# Side-chain swaps in a nanobody against a Streptomyces condensation domain-containing protein

The target is a condensation domain-containing protein from an unclassified Streptomyces.

Target sequence, possibly a single domain: MTETRAPVFGLVTPEDWYRIPLLPQERREASVAALIKRQFAGVDDQPVLKRKAEEQLLGAAEAGVEQGGVVLYLSFLEAAGIPLSASLLVTRLQRAFDSLDAVVALAGSGEVEPVRLPAAGPAARLRRTERPKQSRKLGTEFDDTIVEYFVPVPDREEVLHLTFSTPLEPIADAMVQLFDAVAGTLRWHQPTEGSAQ

Starting nanobody binder, numbered sequentially along the chain: QVQLQESGGGLVQAGDSLRLSCAASGRTFSIYNMGWFRQAPGKEREFVAASGGSARYADSVKGRFTISRNNAKNTVYLQMNSLKPEDTAVYYCVALYREIDVRRGTVELTDYWGQGTQVTVSS

This is the structural model for those sequences.
């Protein structure tokens, strides 16, 4: 039996979410540049703000690479430089482990909920809150809400790991419903040349 | 390879405290996360505690158990207070080893388990 390499996955995200492939570096930088161009369309008189926003987004994308991510999705409340409304980091976990329960419990944070995604199949879901290191503002304390999915890749020794995050605590339940809907669109495709991962 | 060595188990009475230790040794590679599972006779293994960005606990042990970590020694501890007979189990230290394969864009995770240490809580 011949194993196929790295199947391509697909997700349906809201149209205002930006997709940043994290590898290779050239694609990452081009995607950030394209995002900034779209974010600042019709805003011609703020070159310093535009450059600062690009630097911040490259930094976020590089942090995603340092976590082993392959693609990062970002959503913003408003123009660049404004806090994110949501993020999704996608990581491909190579299965070299004996216990998926241990991986989920230790790599994820929170109580494990078994779920079945409509197209992608069985998965583990976790939800938690997390205090950001420097999120405290005057008179306001908002925790990040994190939703994680661990989705075994069919016929492969891999697990796709989705990490959704939002800083929008007052509407966290609504954001989590959106995250669950996005995860519910996950599907597998046969590998093709030039496919995103 | 990572080797895990647990210590600190034993026989105690209900209400007593115990502190378990687990040291990771062997390869010098990064250990991603460490935690504790336990298995009572005739039952499946269950999660107890994980050390990470924030410590996490199973509901049955919250408020009584505390996990801590000494990163310099790659050692994790489980302080168990107010022990109950229901806490009787073999306690396993578990570590995830993490390696990023930049060429493939994957994260390799491997779980290593200690041999376990017996905790017996008499009523």
């Amino acid at each position: 039996m011949t194993e196929t390499r790295a199947p391509v996955f697909g997700l349906v995200t809201p149209e205002d979410w930006y997709r940043i492939p994290l590898l290779p570096q050239e694609r990452r930088e081009a995607s950030v540049a394209a995002l900034i161009k779209r974010q600042f369309a019709g805003v011609d008189d703020q070159p310093v703000l535009k450059r600062k926003a690009e630097e911040q987004l490259l930094g976020a994308a590089e942090a995603g690479v340092e976590q082993g991510g392959v693609v990062l999705y970002l959503s913003f409340l408003e123009a660049a430089g404004i806090p994110l409304s949501a993020s999704l980091l996608v990581t491909r976990l190579q299965r070299a482990f004996d216990s998926l329960d241990a991986v989920v419990a230790l790599a994820g944070s929170g109580e494990v909920e078994p779920v079945r995604l409509p197209a992608a199949g069985p998965a583990a879901r976790l939800r938690r809150t997390e205090r950001p290191k420097q999120s405290r503002k005057l008179g306001t304390e908002f925790d990040d809400t994190i939703v994680e999915y661990f989705v075994p890749v069919p016929d492969r020794e891999e697990v796709l790991h989705l990490t959704f995050s939002t800083p929008l605590e007052p509407i966290a339940d609504a954001m989590v419903q959106l995250f669950d809907a996005v995860a519910g669109t996950l599907r597998w495709h046969q590998p093709t040349e030039g496919s995103a991962q | 390879q990572v080797q895990l060595q647990e210590s600190g188990g034993g026989l105690v009475q209900a209400g007593d405290s115990l502190r378990l230790s687990c040291a990771a040794s062997g390869r010098t590679f990064s250990i991603y996360n460490m935690g504790w599972f336990r298995q009572a006779p005739g039952k499946e293994r269950e999660f107890v505690a994980a050390s990470g960005g924030s410590a996490r606990y199973a509901d049955s042990v919250k408020g009584r158990f505390t996990i801590s970590r000494n990163n310099a020694k790659n050692t994790v501890y489980l302080q168990m207070n107010s022990l109950k007979p229901e806490d009787t189990a073999v306690y396993y230290c578990v570590a995830l080893y993490r390696e990023i394969d930049v060429r493939r864009g994957t994260v390799e995770l491997t779980d290593y388990w200690g041999q376990g240490t017996q905790v017996t809580v008499s009523s």

All structures and effects described here are a model's predictions, plausible but not verified by experiment.

## p.Val94Pro + p.Arg104Tyr + p.Glu108Asp

In the binder's CDR3 loop, Val94 rests on target Leu106, the Arg104 backbone hydrogen-bonds to target Arg92, and Glu108 grazes target Gln94 and Ala96. Predicted binding is much weaker, so the starting design remains the current lead. The mutant has no reliable placement; proline may distort the base of CDR3, although its effect is not isolated.

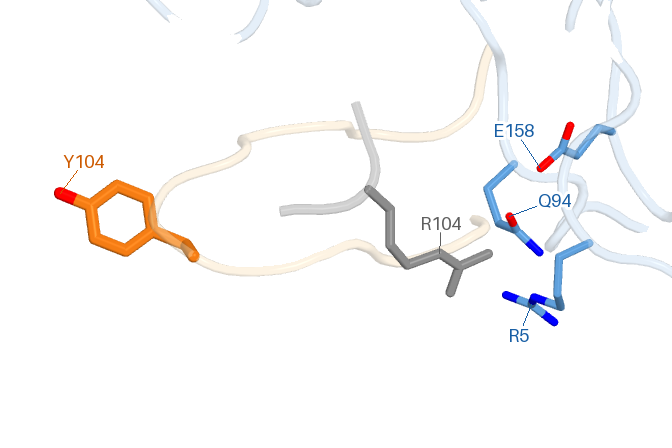
Binder p.Arg104Tyr is overlaid on the earlier pose, old side chain gray and new orange, with target Arg5, Gln94 and Glu158 in blue. Dashes in these pictures mark polar contacts in a single prediction; a bond that most other predictions lack is treated as absent in the text.

## p.Val94Phe + p.Ile100Met + p.Arg104Gln

Binder Val94 contacts target Leu106, Ile100 lies against target Gln67 and Gly68, and Arg104 bonds through its backbone to target Arg92. These swaps are expected to reduce affinity greatly and are dropped. The new contacts are uncertain, but phenylalanine may be too large for the space valine fills.

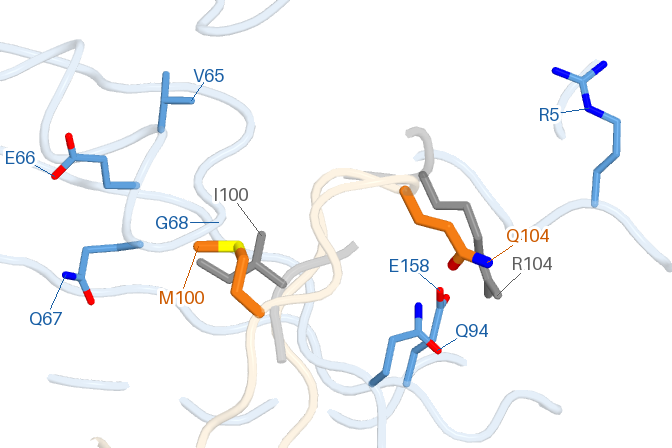
Binder p.Ile100Met + p.Arg104Gln appears with target Gln67, Gly68 and Gln94.

## p.Arg56Ala + p.Arg104Tyr + p.Gly105Ile

Arg56, in CDR2, hydrogen-bonds to the target backbone at Ala105 and Gly110. Binder Arg104 bonds to target Arg92, and Gly105 skims target Leu23, Gly68, Val70 and Arg92. The combination is predicted to be very damaging and is discarded. No dependable complex emerges, perhaps partly because alanine cannot replace arginine's side-chain hydrogen bonds.

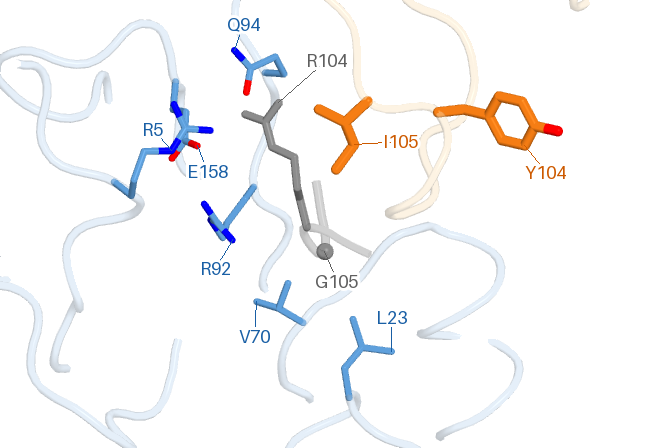
Binder p.Arg104Tyr + p.Gly105Ile is overlaid on the earlier pose with target Leu23, Val70 and Arg92.

## p.Leu96Trp + p.Val102Met

Binder Leu96 sits against Val103, Leu106 and Ala107 of a target helix, while Val102 just reaches target Leu23. The pair is predicted to destabilize the complex severely, leaving the current lead unchanged. The binding mode is unresolved; a bulky tryptophan could push the helix away.

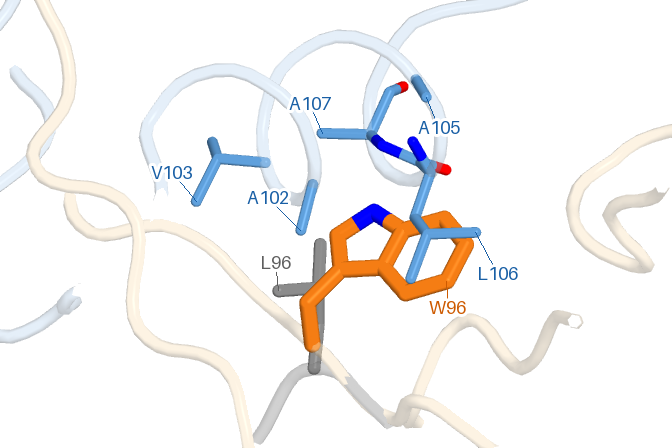
Binder p.Leu96Trp is overlaid on the earlier pose with target Val103, Leu106 and Ala107.

## p.Arg56Phe + p.Val107Met

Binder Arg56 bonds to the target backbone. Binder Val107 nestles among target Gly68, Thr91 and Leu93, pairing its backbone with target Arg92 and Gln94. Predicted binding is far weaker, and neither swap is kept. The mutant cannot be placed reliably, but phenylalanine lacks side-chain hydrogen-bond donors and methionine may crowd the paired backbones.

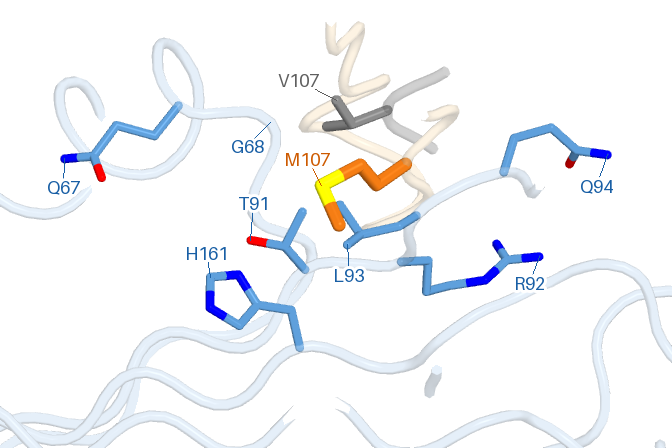
Binder p.Val107Met is overlaid on the earlier pose with target Gly68, Thr91 and Leu93.

## p.Gly105Arg + p.Val107Ile

Binder Gly105 lightly touches the surface around target Val70, and Val107 fits against target Gly68, Thr91 and Leu93. The mutant is expected to reduce affinity sharply and is set aside. Its geometry is uncertain, though both swaps add volume where the loop may have little room.

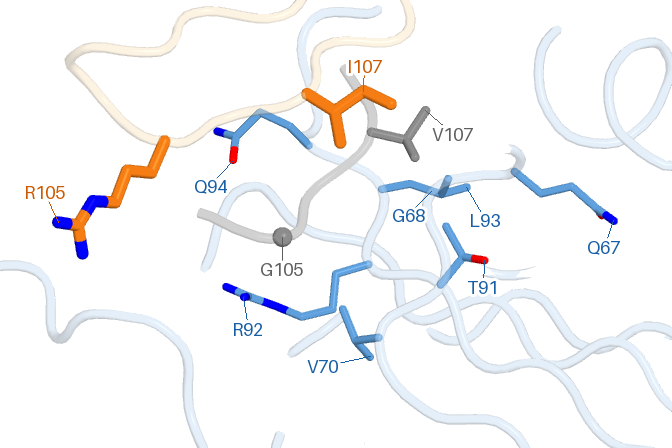
Binder p.Gly105Arg + p.Val107Ile is overlaid on the earlier pose with target Gly68, Val70 and Leu93.

## p.Arg98Asn + p.Ile100Pro + p.Thr106Ile

Binder Arg98 hydrogen-bonds to the backbone of target Gln67, Ile100 meets target Gln67 and Gly68, and Thr106 lies on target Arg92 and Gln94. Together the swaps are predicted to be highly damaging, so the current lead stands. No clear interface is modelled. Asparagine may be too short to keep the hydrogen bond, and proline may reshape the loop.

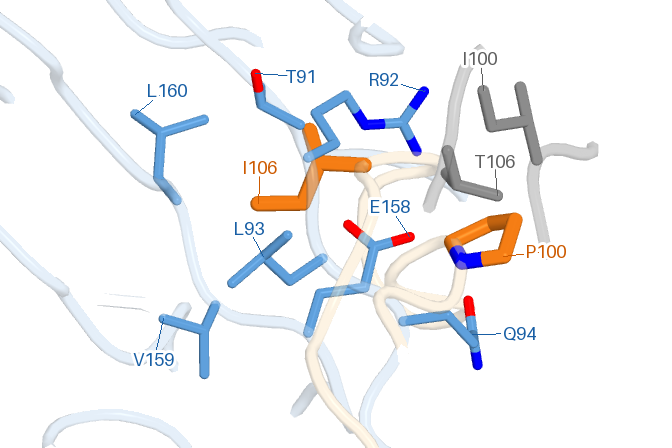
Binder p.Ile100Pro + p.Thr106Ile is overlaid on the earlier pose with target Arg92, Gln94 and Glu158.

## p.Arg56Ile + p.Arg98Asp + p.Ile100Met

Both binder arginines hydrogen-bond to the target backbone, and Ile100 contacts target Gln67 and Gly68. Much weaker binding is predicted, and the mutant is dropped. Its placement is doubtful, plausibly because neither isoleucine nor aspartate can reproduce the bonds that arginine donates.

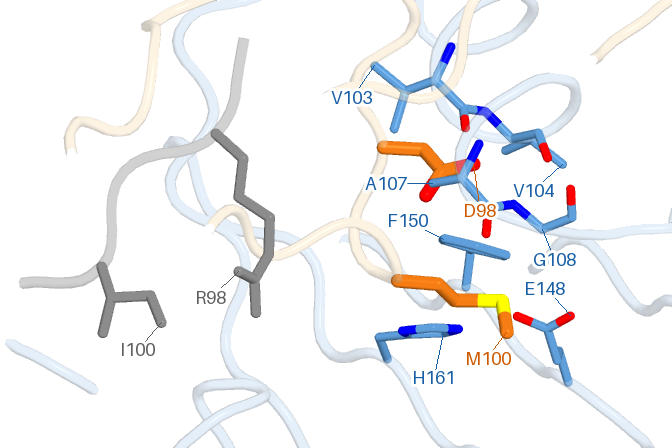
Binder p.Arg98Asp + p.Ile100Met is overlaid on the earlier pose with target Val103, Glu148 and Phe150.

## p.Arg104Leu + p.Thr110Tyr

Binder Arg104 bonds through its backbone to target Arg92, while Thr110 brushes target Ala96 and Phe97. Predicted binding is weaker, and the swaps are not retained. There is no trustworthy pose, and the old contacts do not explain the loss, since leucine could make the same backbone bond.

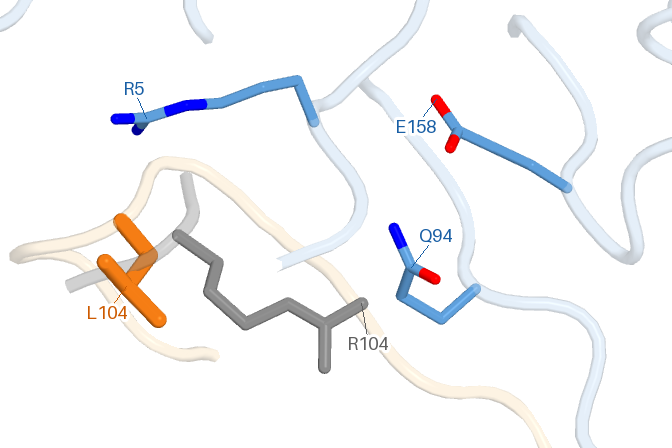
Binder p.Arg104Leu appears with target Arg5, Gln94 and Glu158.

## p.Asn33Tyr

Asn33, in CDR1, lies against target Leu106 and hydrogen-bonds to its backbone. This single swap is predicted to destabilize the complex greatly and is rejected. New contacts cannot be assigned, but tyrosine is probably too long to make the same close polar contact.

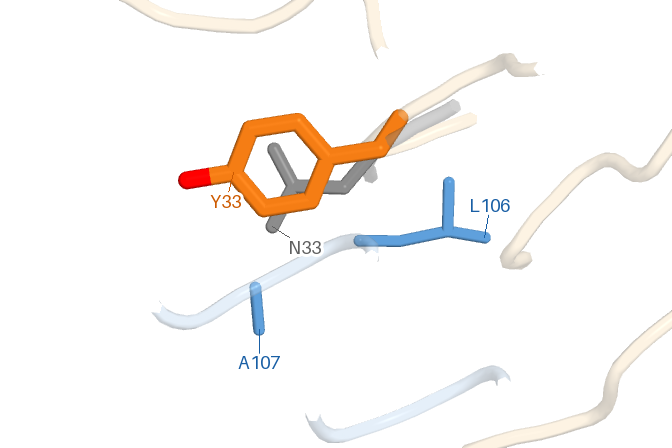
Binder p.Asn33Tyr appears with target Leu106 and Ala107.

## p.Ile100Val + p.Val102Ile + p.Thr106Tyr

Binder Ile100 contacts target Gln67 and Gly68, Val102 grazes target Leu23, and Thr106 rests on target Arg92 and Gln94. The swaps are expected to enhance affinity, and this mutant becomes the current lead.

Binder Val100 keeps the same partners, Ile102 reaches target Val65, and Tyr106 adds target Glu158 to threonine's contacts. Elsewhere, binder Phe37 gains target Asp101 and Leu109 gains target Phe97 and Val103, while binder Tyr32 loses target Ala107. Broader packing probably helps, although no single swap can be credited.

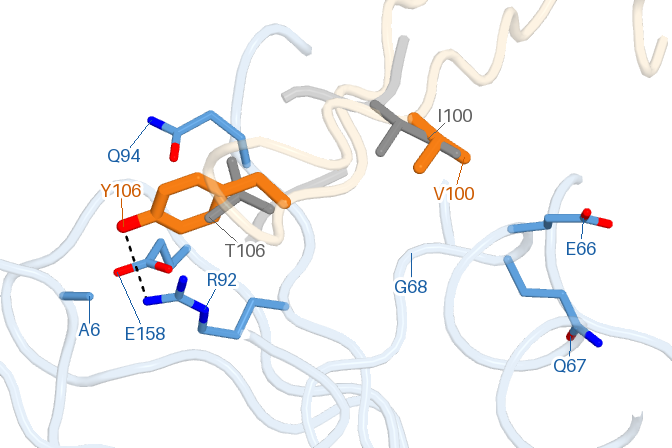
Binder p.Ile100Val + p.Thr106Tyr appears with target Gln67, Gly68, Arg92, Gln94 and Glu158.

## p.Gly105Ala + p.Tyr106Leu

Binder Gly105 skims target Leu23, Gly68, Val70 and Arg92, and Tyr106 covers target Arg92, Gln94 and Glu158. Predicted binding is far weaker than for the current lead, which is retained. The mutant's pose is uncertain. Even a methyl group may hinder a turn that relies on glycine, and leucine lacks tyrosine's reach.

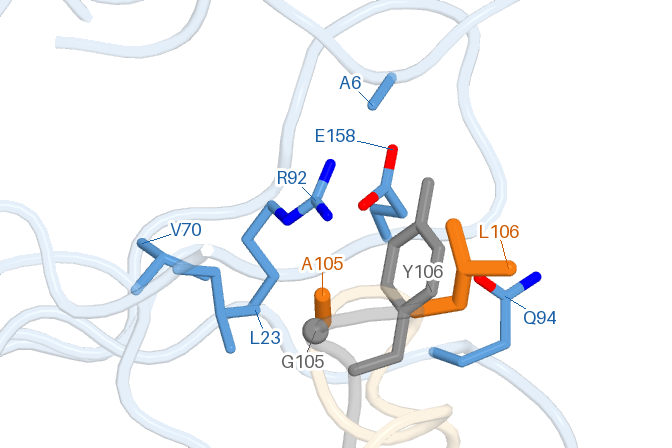
Binder p.Gly105Ala + p.Tyr106Leu is overlaid on the earlier pose with target Val70, Arg92 and Glu158.

## p.Val94Tyr + p.Gly105Tyr

Binder Val94 touches target Leu106, and Gly105 passes close to target Gly68 and Val70. The pair is predicted to be severely damaging and is not carried forward. No convincing arrangement is found; either ring could crowd a site suited to a smaller residue.

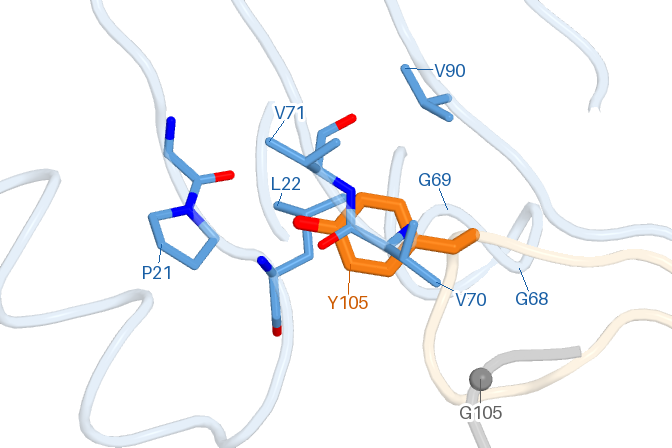
Binder p.Gly105Tyr is overlaid on the earlier pose with target Leu22, Gly68 and Val70.

## p.Val94Ile + p.Arg104Leu + p.Val107Ile

Binder Val94 meets target Leu106, Arg104 now only brushes target Arg92, and Val107 contacts target Gly68, Thr91 and Leu93. The swaps are expected to reduce affinity greatly, and the current lead holds. New contacts are unresolved. The valine sites may be too snug for an extra carbon, though the arginine swap could also contribute.

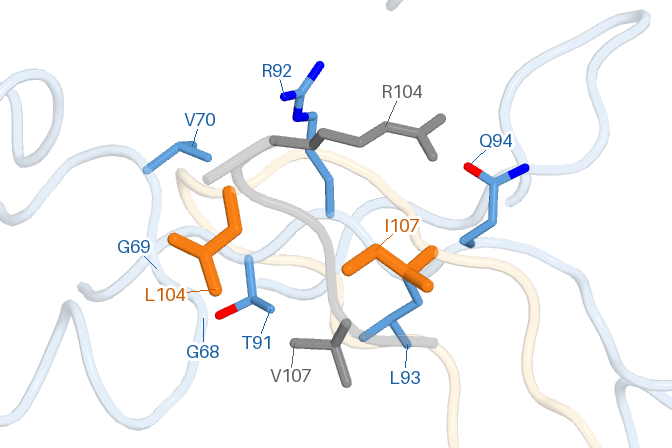
Binder p.Arg104Leu + p.Val107Ile is overlaid on the earlier pose with target Thr91, Arg92 and Leu93.

## p.Asn33Asp + p.Leu96Val

Binder Asn33 bonds to the backbone of target Leu106, and Leu96 leans on target Val103, Leu106 and Ala107. This mutant is predicted to destabilize the complex strongly and is discarded. It lacks a reliable pose. Charged aspartate cannot donate a side-chain hydrogen bond to a backbone carbonyl, and valine may fall short of the helix.

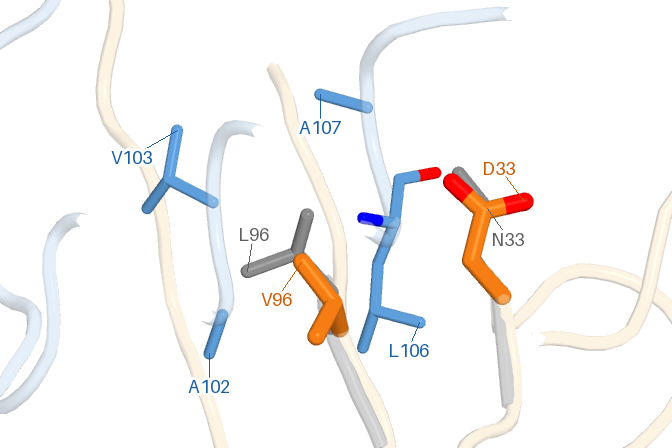
Binder p.Asn33Asp + p.Leu96Val is overlaid on the earlier pose with target Val103, Leu106 and Ala107.

## p.Val94Ala + p.Ile102Val

Binder Val94 contacts target Leu106, and Ile102 contacts target Val65. With both shortened, predicted binding is much weaker, so neither swap is kept. The interface cannot be modelled with confidence, but lost hydrophobic packing at either site is a reasonable explanation.

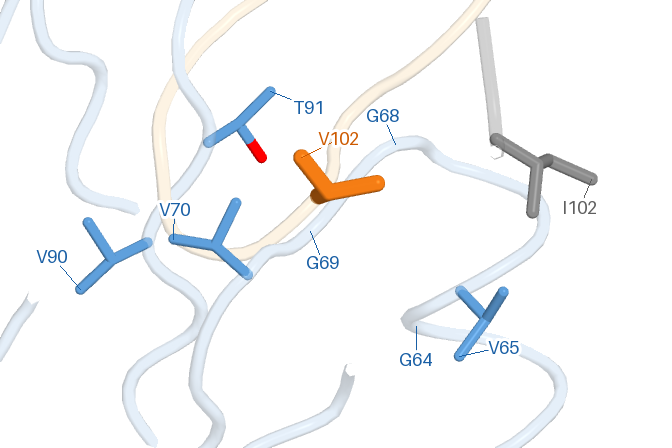
Binder p.Ile102Val is overlaid on the earlier pose with target Val65, Gly68 and Val70.

## p.Asp59Thr + p.Asp111Leu

Binder Asp59 lies near the similarly charged target Glu111. Binder Asp111 touches target Phe97 and hydrogen-bonds to the backbone of target Asp98 and Ser99, close to the negative charge of Asp98. The swaps are predicted to be advantageous, and both enter the current lead.

Binder Thr59 makes no persistent contact, whereas Leu111 settles against target Phe97, Ser99, Ala102 and Val103. Binder Tyr106 and Trp113 gain hydrogen bonds to target Glu158 and Asp98, respectively. Binder Phe37 loses target Asp101, and Leu96 and Leu109 lose target Val103. Less charge repulsion and new hydrophobic packing probably outweigh the lost contacts, though the swaps are not tested separately.

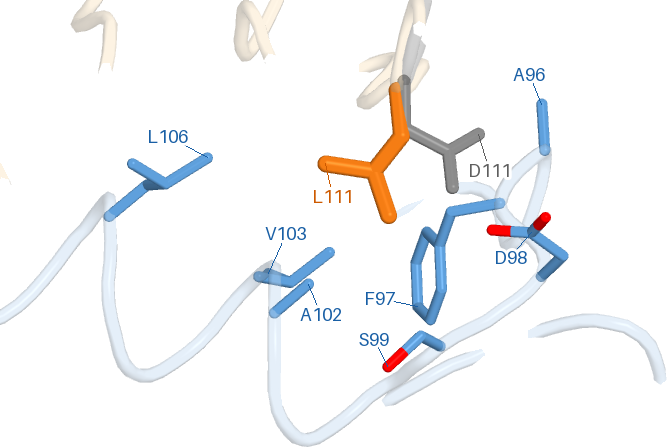
Binder p.Asp111Leu appears with target Phe97, Asp98, Ser99, Ala102 and Val103.

## p.Glu108Lys

Binder Glu108 makes only glancing contact with target Gln94. Predicted binding is stronger with lysine, which joins the current lead. Binder Lys108 rests on target Ala96, Val100 exchanges target Gly68 for Gln67, and Tyr106 loses both its packing and its hydrogen bond with target Glu158. A positive charge may suit a surface bearing target Asp98 and Glu158, but no salt bridge appears, so the contacts explain the gain only partly.

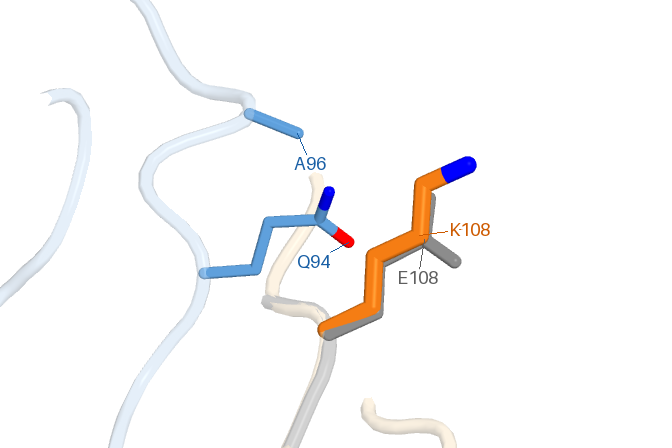
Binder p.Glu108Lys appears with target Gln94 and Ala96.

## p.Asp59Thr + p.Ile100Val + p.Val102Ile + p.Thr106Tyr + p.Glu108Lys + p.Asp111Leu

The best design overall combines these swaps. Its interface is confidently modelled, and its predicted binding is far stronger than that of the starting nanobody.

Final sequence: QVQLQESGGGLVQAGDSLRLSCAASGRTFSIYNMGWFRQAPGKEREFVAASGGSARYATSVKGRFTISRNNAKNTVYLQMNSLKPEDTAVYYCVALYREVDIRRGYVKLTLYWGQGTQVTVSS

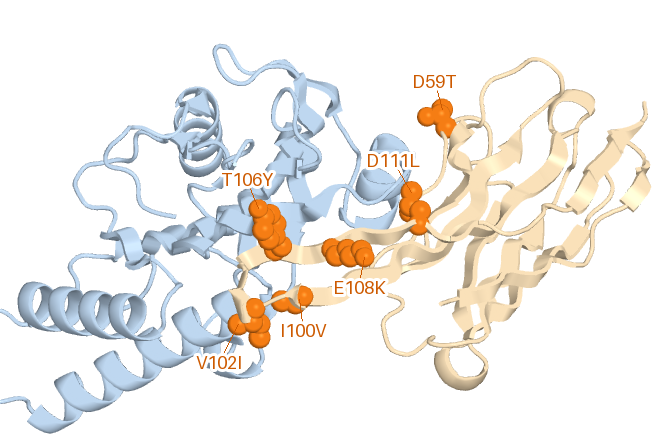
The whole final complex shows the target in pale blue and the binder in pale orange, with side chains that differ from the start as orange spheres.

The predictions favor a binder that covers the target helix from Ala102 to Ala107 with hydrophobic side chains: framework Phe37 and Phe47, and CDR3 Val94, Leu96 and Leu111. Around this patch, they favor hydrogen-bond donors, with binder Asn33, Arg56 and Arg98 engaging the target backbone and Trp113 engaging target Asp98.

Along the target strand from Thr91 to Gln94, the favored binder has a compact Val107 with its backbone paired, flanked by aromatic Tyr106 and aliphatic Leu109. Branched aliphatic residues at binder positions 100 and 102 meet target Gln67 and Val65.

The predictions disfavor acidic residues at binder position 108 and at 59 and 111 taken together, as well as tyrosine at 33. Every mutant that alters binder Asn33, Arg56, Val94, Leu96, Arg98, Arg104, Gly105 or Val107 has weaker predicted binding. Nearly all of those swaps come in combinations, so individual blame is uncertain, but the pattern favors keeping these residues and avoiding added bulk at binder positions 94, 96, 105 and 107.